The target is a eukaryotic cytochrome c oxidase subunit.

Target sequence: MTVKLETAPRDRRVPTQNQAKACYMYYNSWHQCKYDFSEDEPQCKKLNTWAHAMCPDEWFERWEAQREAGTYAGPVPGEKEGGH

Starting nanobody, numbered sequentially rather than by an antibody scheme: QVQLVESGGGSVQAGGSLRLSCAASGNVSRIEEMGWFRQGPGKEREGVASIYTQLGSTYYTDSVKGRFTISQDNAKNTIYLQMNSLKPEDTAMYFCAGARYVILDEITEAHYAYWGRGTQVTVSS

This is the structural model for those sequences.
């Protein structure tokens, strides 16, 4: 997948510090948003853009592979809440 | 499943203050954003303030900036809305809401999955 690299859209709510935590937050939010709505939902598209901007490509690719393999450690949409 | 319970509503005169609380219980680990909405008589429900639970970052609609403050107490799974310099226009049913992902740029109620029953705030002139 080729992602056009641009300056991240402005999000006044997130400082530049804690970039790893913000990356994880946007990435997980993107998947949950897609599950609840669709990839075409504007809010979900924004979350994808922010996740790609904040996350190293290697992390993003690793997490996507883990989701396909069923080994992702973070939240997975549709799984039983409160499990584990 | 998540339950949200608001408290702190009531009647005050213009210029007064109130503090709303919202206690979350259940599977709260899935909540990424919490916020306050309000609905005045004959009006559509609108976003007031929100907070990213992980980072603590806050957002306010323009009409309440400088007067309202949203905050959280992670130990109690509770958010607050401190409302100062209240105006009759602030009269509304105030709802606590939670979302399973962060909402960028604009607070949109369609993306909030969990809702409290609301608490009435009445500001008399």
């Amino acid at each position: 997948m080729t992602v056009k690299l641009e300056t991240a859209p402005r999000d006044r709510r997130v400082p530049t510090q804690n970039q790893a935590k913000a990356c994880y937050m946007y990435y997980n939010s993107w998947h949950q948003c897609k599950y609840d709505f669709s990839e075409d939902e504007p809010q979900c598209k924004k979350l994808n853009t922010w996740a790609h901007a904040m996350c190293p490509d290697e992390w993003f690719e690793r997490w996507e592979a883990q989701r396909e393999a069923g080994t992702y450690a973070g939240p997975v949409p549709g799984e039983k809440e409160g499990g584990h | 499943q998540v339950q949200l319970v608001e408290s702190g509503g009531g009647s005050v005169q213009a210029g007064g203050s109130l503090r709303l609380s919202c206690a979350a219980s259940g599977n709260v680990s899935r909540i990424e954003e919490m916020g306050w909405f309000r609905q005045g008589p004959g009006k559509e429900r609108e976003g007031v303030a929100s907070i990213y639970t992980q980072l603590g970052s806050t957002y306010y609609t323009d009409s309440v900036k400088g007067r309202f403050t949203i905050s959280q107490d992670n130990a109690k799974n509770t958010i607050y809305l401190q409302m100062n310099s209240l105006k009759p226009e602030d009269t509304a049913m105030y709802f606590c809401a939670g979302a399973r992902y962060v909402i960028l740029d604009e607070i949109t109620e369609a993306h909030y999955a969990y809702w409290g029953r609301g608490t009435q705030v009445t500001v008399s002139s």

All structures and binding outcomes here are computed predictions, not measurements.

Round 1 makes the swap V102→F in the binder's CDR3 loop. The valine rests against target M25 and Y26 and forms a backbone hydrogen bond with S29. Should this swap be adopted, the target is predicted to be held far more weakly. No reliable pose emerges; the rigid ring is probably too bulky here.

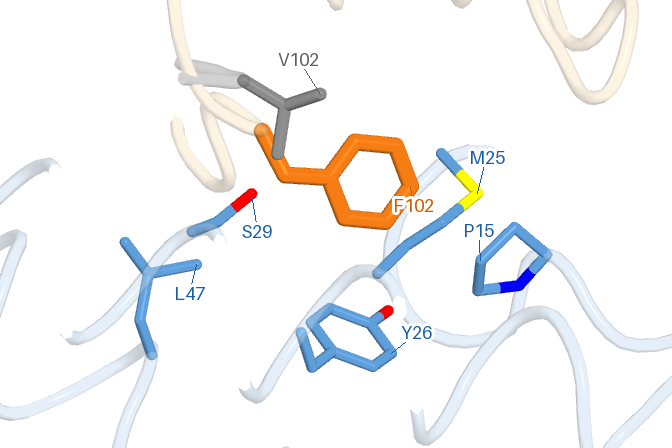
V102→F near target M25, Y26 and S29, with the old side chain gray, the new one orange and target residues blue. These views use one predicted model apiece and draw its polar contacts as dashes; the text counts only contacts that most of the models share.

Round 2 tries R100→G, removing a CDR3 arginine that touches target Q32 and forms salt bridges with D36 and E81. The predicted verdict is detrimental. The binder's placement becomes uncertain, plausibly because glycine offers these acids no positive charge.

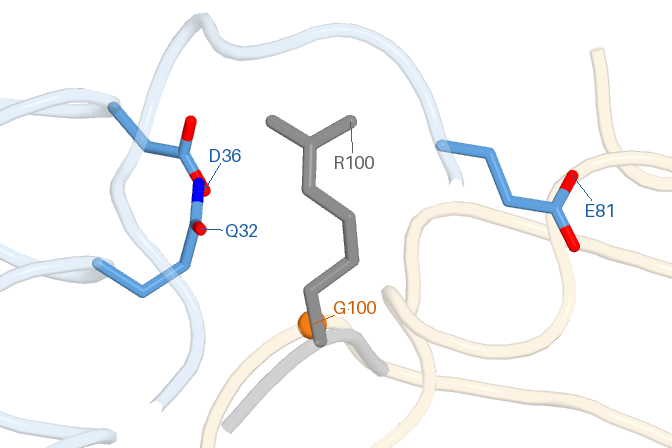
R100→G beside target Q32, D36 and E81.

Round 3 pairs L104→W with Y114→N in CDR3. The leucine nestles among target Y26, K46, L47 and W50, while the tyrosine grazes E81. If both swaps are made, binding is expected to be far poorer. No convincing complex forms. Tryptophan may overfill the leucine's space, though neither swap is tested alone.

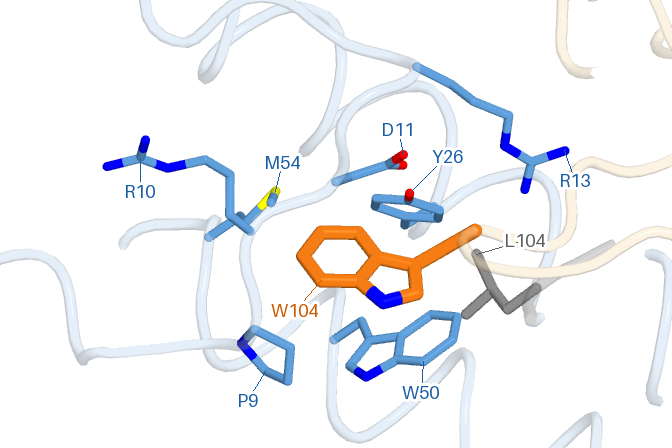
L104→W with target R13, Y26 and W50.

Round 4 combines E106→Q and H111→T in CDR3. The glutamate has no lasting target contact; the histidine meets target F37 and Q43 and hydrogen-bonds to E41. When these are applied, modelled binding weakens sharply. The pose is unresolved, and losing the ring is a plausible but unproven cause.

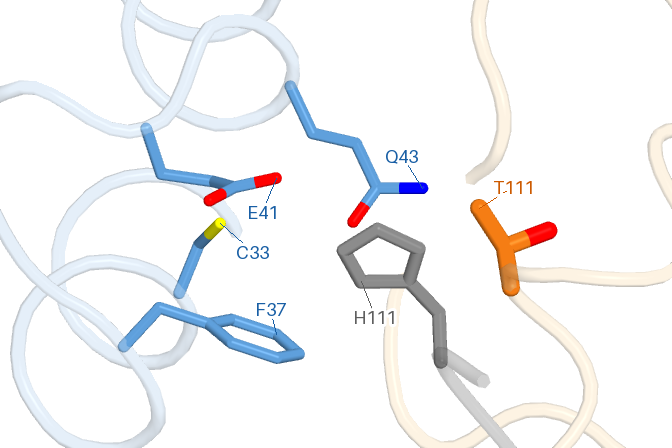
H111→T near target F37, E41 and Q43.

Round 5 tests R100→Q, replacing the partner of target D36 and E81. Should glutamine be adopted, the predicted hold is far weaker. No dependable pose results. Even a long polar side chain cannot stand in, suggesting that the charge matters.

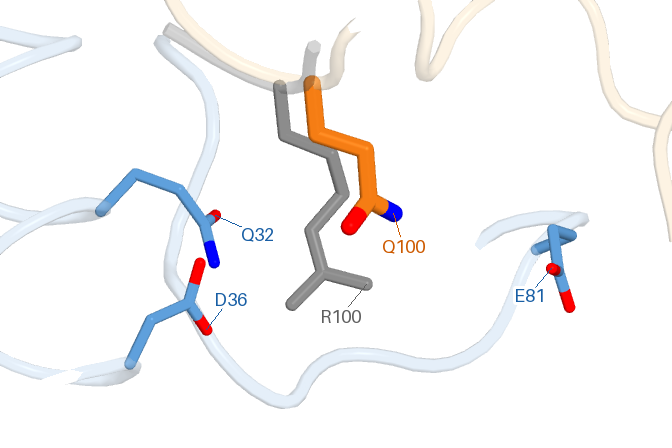
R100→Q beside target Q32, D36 and E81.

Round 6 brings Y101→F and V102→L to CDR3. The tyrosine lies along target S29, Q32, C33 and D36, and the valine against M25 and Y26. The computed verdict is beneficial, and this variant replaces the starting design as the current lead. F101 trades target D36 for F37, while L102 keeps the valine's contacts and adds packing against target S29. Elsewhere, binder Q54 replaces Y52 against target M25, and binder R30 hydrogen-bonds to the backbone of target E79. More hydrophobic side chains probably suit this helical face, but the credit cannot be divided.

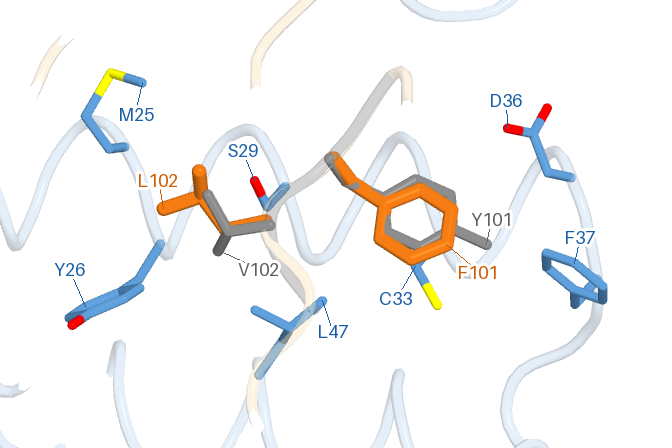
Y101→F and V102→L against target M25, Y26, S29, C33 and F37.

Round 7 makes D105→E, where a CDR3 aspartate forms a salt bridge with target K46. If this swap is made, binding is expected to be better, so the lead takes it on. The contacts stay the same and do not explain the gain; perhaps the extra methylene lets the charges meet with less strain.

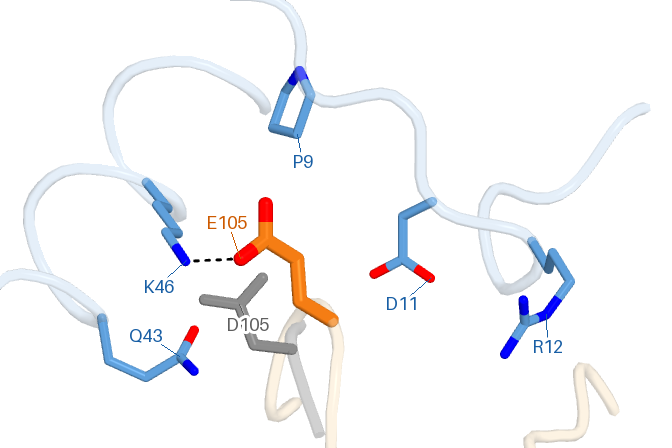
D105→E near target Q43 and K46.

Round 8 joins F101→Y with L104→S. The phenylalanine touches target S29, Q32, C33, F37 and L47, and the leucine K46, L47 and W50. When both are applied, predicted binding weakens greatly. No trustworthy pose is found. Since the starting design accommodates Y101, the lost hydrophobic bulk at 104 is the likelier cause.

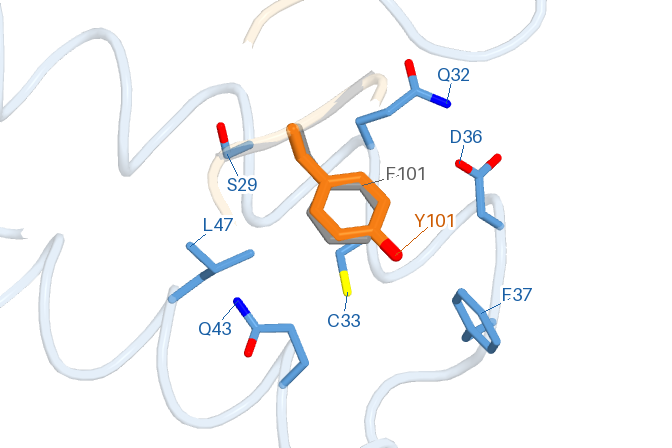
F101→Y among target S29, C33, F37 and L47.

Round 9 tries Y52→V in CDR2 with E105→Q. The tyrosine leans on target R13, and the glutamate pairs with K46. Should both be adopted, the target is predicted to be held about equally tightly, and the lead stays. The binder shifts: V52 brushes target M25, Q105 meets target W50, and binder I103 gains backbone hydrogen bonds to target Q43 and K46. These may offset the lost salt bridge.

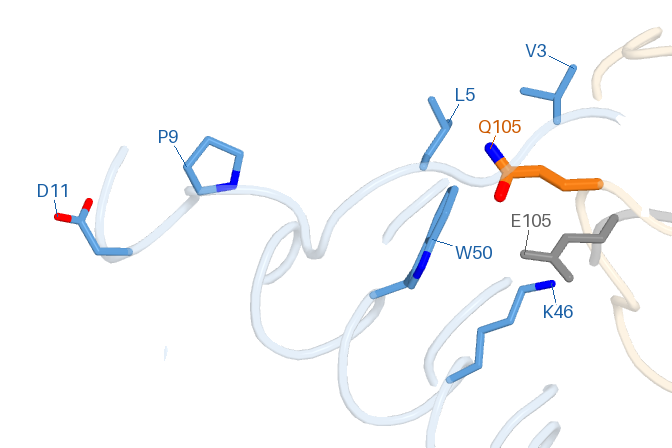
E105→Q with target K46 and W50.

Round 10 combines R30→E in CDR1 with I103→T in CDR3. The arginine touches target E81 and hydrogen-bonds to the backbone of E79 and K80; the isoleucine has a backbone hydrogen bond with target R13. The modelled verdict is detrimental. E30 has no stable partner and T103 only skims target R13 and Q43, although binder E105 gains target W50. Repulsion between E30 and the target's acidic loop may contribute.

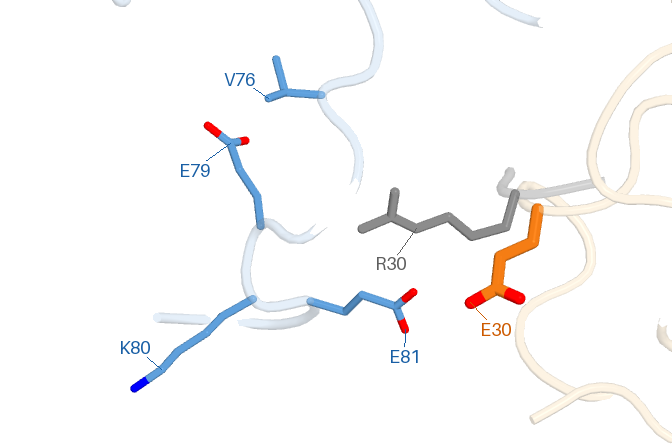
R30→E near target E79, K80 and E81.

Round 11 tests Y52→L, changing the ring that lies against target R13. If this is made, binding is expected to be poorer. Leucine still touches that arginine, so the contacts offer no clear explanation.

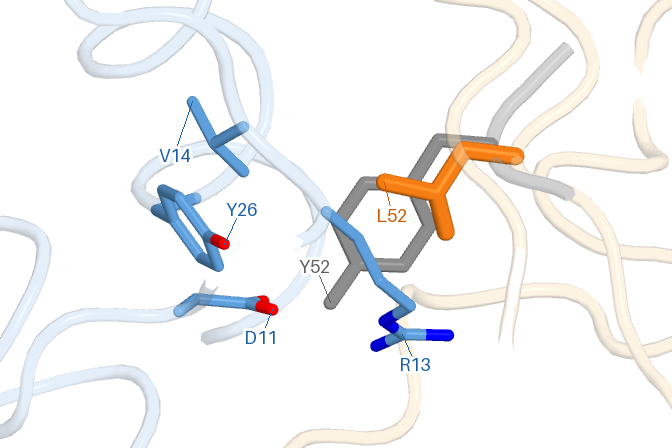
Y52→L beside target R13 and V14.

Round 12 pairs E32→L in CDR1 with Y59→K in CDR2. The glutamate grazes target M25, and the tyrosine covers R12 and R13. When these are applied, computed binding weakens markedly. L32 settles on target M25, but K59 loses steady contact, and binder R30, Q54 and L55 each give up an interaction. A lysine may be unwelcome beside two arginines, though its effect is not isolated.

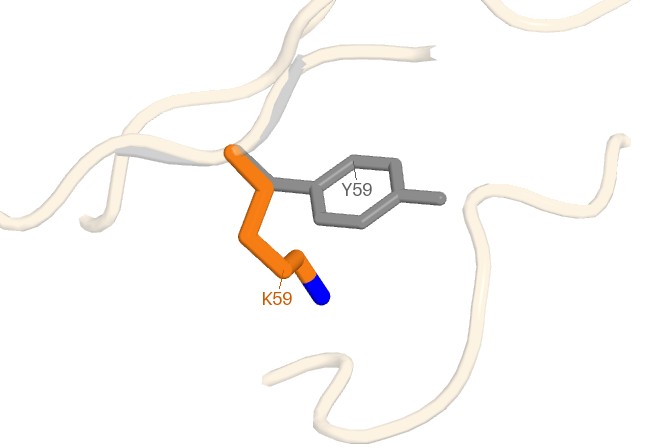
Y59→K, with the old binder laid onto the new pose and no target residue close enough to draw.

Round 13 makes Y52→D and S57→F in CDR2. Both old residues touch target R13, and the serine hydrogen-bonds to its backbone. Should the pair be adopted, the predicted hold is much weaker. D52 makes no consistent contact, while F57 meets target R13 and V14 without the hydrogen bond. The new packing apparently cannot repay those losses.

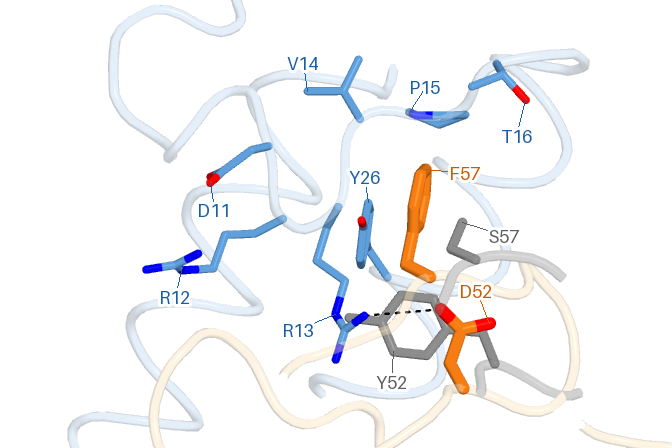
Y52→D and S57→F near target R12, R13 and V14.

Round 14 brings T108→D and H111→Y to CDR3. The threonine has no regular partner; the histidine touches target F37 and Q43 and hydrogen-bonds to E41. The predicted verdict is strongly beneficial, and both swaps enter the lead. Y111 keeps those interactions and also packs against target E41, while D108 remains unengaged. Binder I103 now touches target Q43, binder E106 hydrogen-bonds to it, and binder E105 reaches target W50. The larger ring may seat the whole loop better, although an indirect contribution from D108 cannot be excluded.

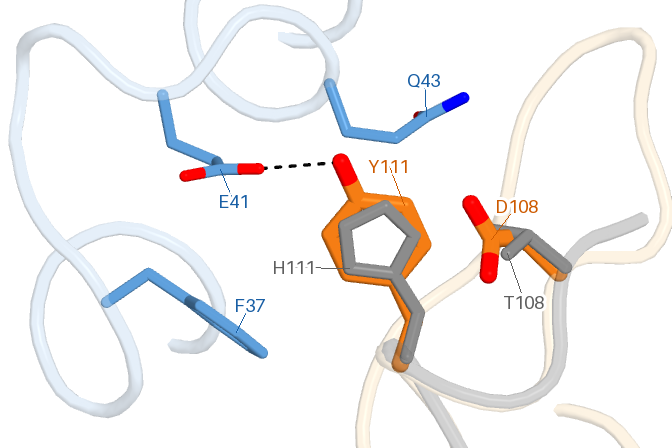
T108→D and H111→Y with target F37, E41 and Q43.

Round 15 tries A110→E and Y111→N in CDR3. The alanine just reaches target F37, and the tyrosine spans F37, E41 and Q43. If both are made, binding is expected to be far poorer. The pose is uncertain; losing the ring and adding an acid near target E41 could each hurt.

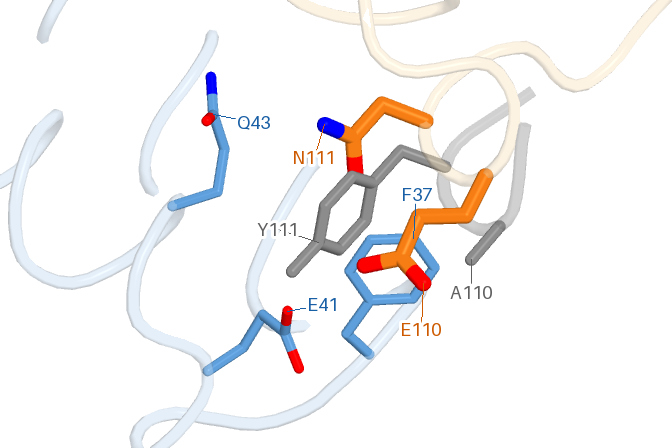
A110→E and Y111→N near target F37, E41 and Q43.

Round 16 combines L102→E with Y111→P. The leucine sits on target M25, Y26 and S29, and the tyrosine on F37, E41 and Q43. When these are applied, modelled binding weakens severely. No credible pose remains. Burying a charge is probably costly, and proline offers neither an aromatic face nor a hydrogen-bond donor.

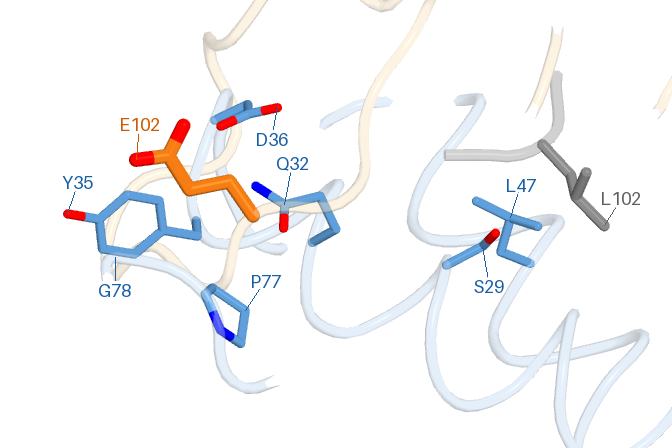
L102→E, laid onto the earlier design's pose, with target S29, Q32 and D36.

Round 17 tests L102→Y and Y111→L, at the same sites facing target M25 and F37, respectively. Should these be adopted, the target is predicted to be held far more weakly. Y102 adds contact with target R13 and a hydrogen bond to D11, while L111 loses target E41. Binder Q54, L55 and I103 also shed contacts, although others appear. Crowding at 102 or the missing hydrogen bond at 111 may outweigh the additions.

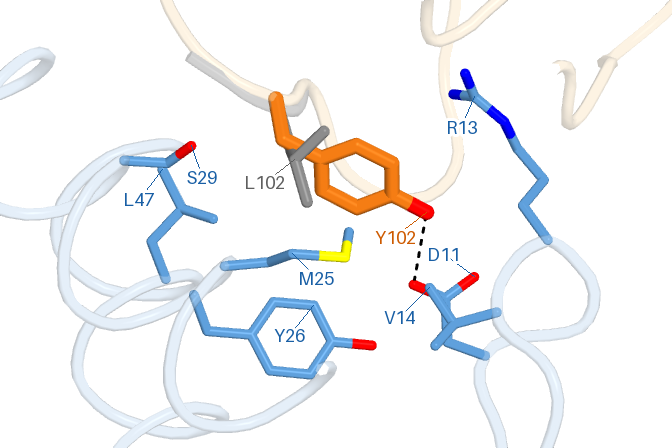
L102→Y among target D11, R13, M25 and Y26.

Round 18 makes A110→K, where alanine lightly touches target F37. The computed verdict is inconsequential, and the lead is kept. K110 lies against target F37 and forms a salt bridge with E41, but the cost of desolvating and ordering a flexible lysine may cancel the benefit.

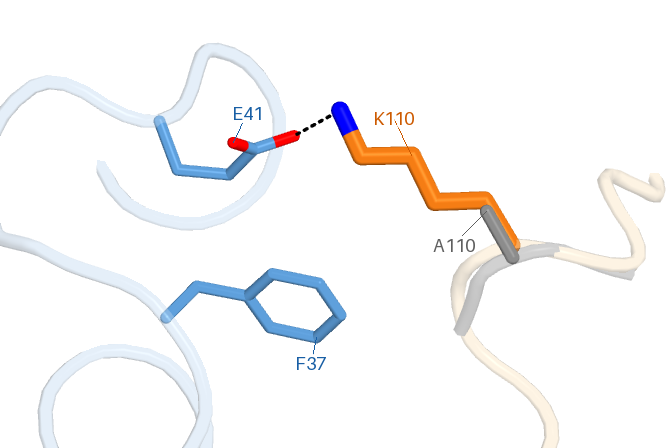
A110→K beside target F37 and E41.

The best design overall comes from round 14. It carries Y101→F, V102→L, D105→E, T108→D and H111→Y, and is predicted to bind far better than the start.

Final sequence: QVQLVESGGGSVQAGGSLRLSCAASGNVSRIEEMGWFRQGPGKEREGVASIYTQLGSTYYTDSVKGRFTISQDNAKNTIYLQMNSLKPEDTAMYFCAGARFLILEEIDEAYYAYWGRGTQVTVSS

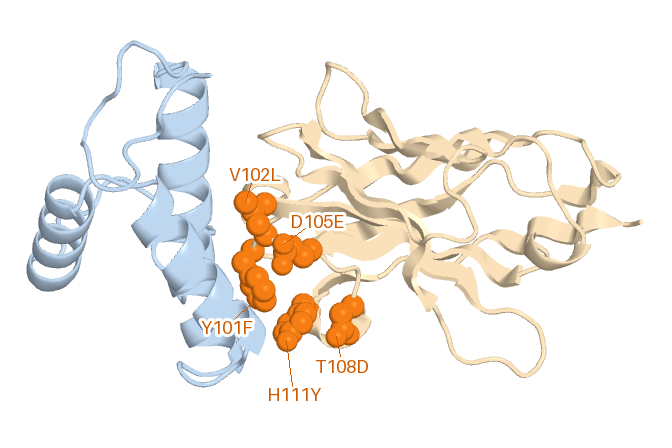
The final complex, with the target pale blue, the binder pale orange and side chains that differ from the start as orange spheres.

The predictions favor a binder whose CDR3 lays hydrophobic side chains of the appropriate size on the target's helices: phenylalanine at 101 against target C33 and F37, leucine at 102 against M25 and Y26, and leucine at 104 against L47 and W50. Around this core, they favor arginine at 100 for target D36, glutamate at 105 for target K46, and a hydrogen-bonding ring at 111 for target F37 and E41, preferably tyrosine, whose gain comes alongside binder D108. In CDR2, Q54 and L55 add support at target K21 and M25.

They disfavor removing the charge at binder position 100 and, in most variants, disturbing the CDR2 residues near target R13. Aromatic rings or an acid at 102, much larger or smaller residues at 104, and loss of the aromatic ring at 111 also look best avoided, though most of that evidence comes from paired swaps.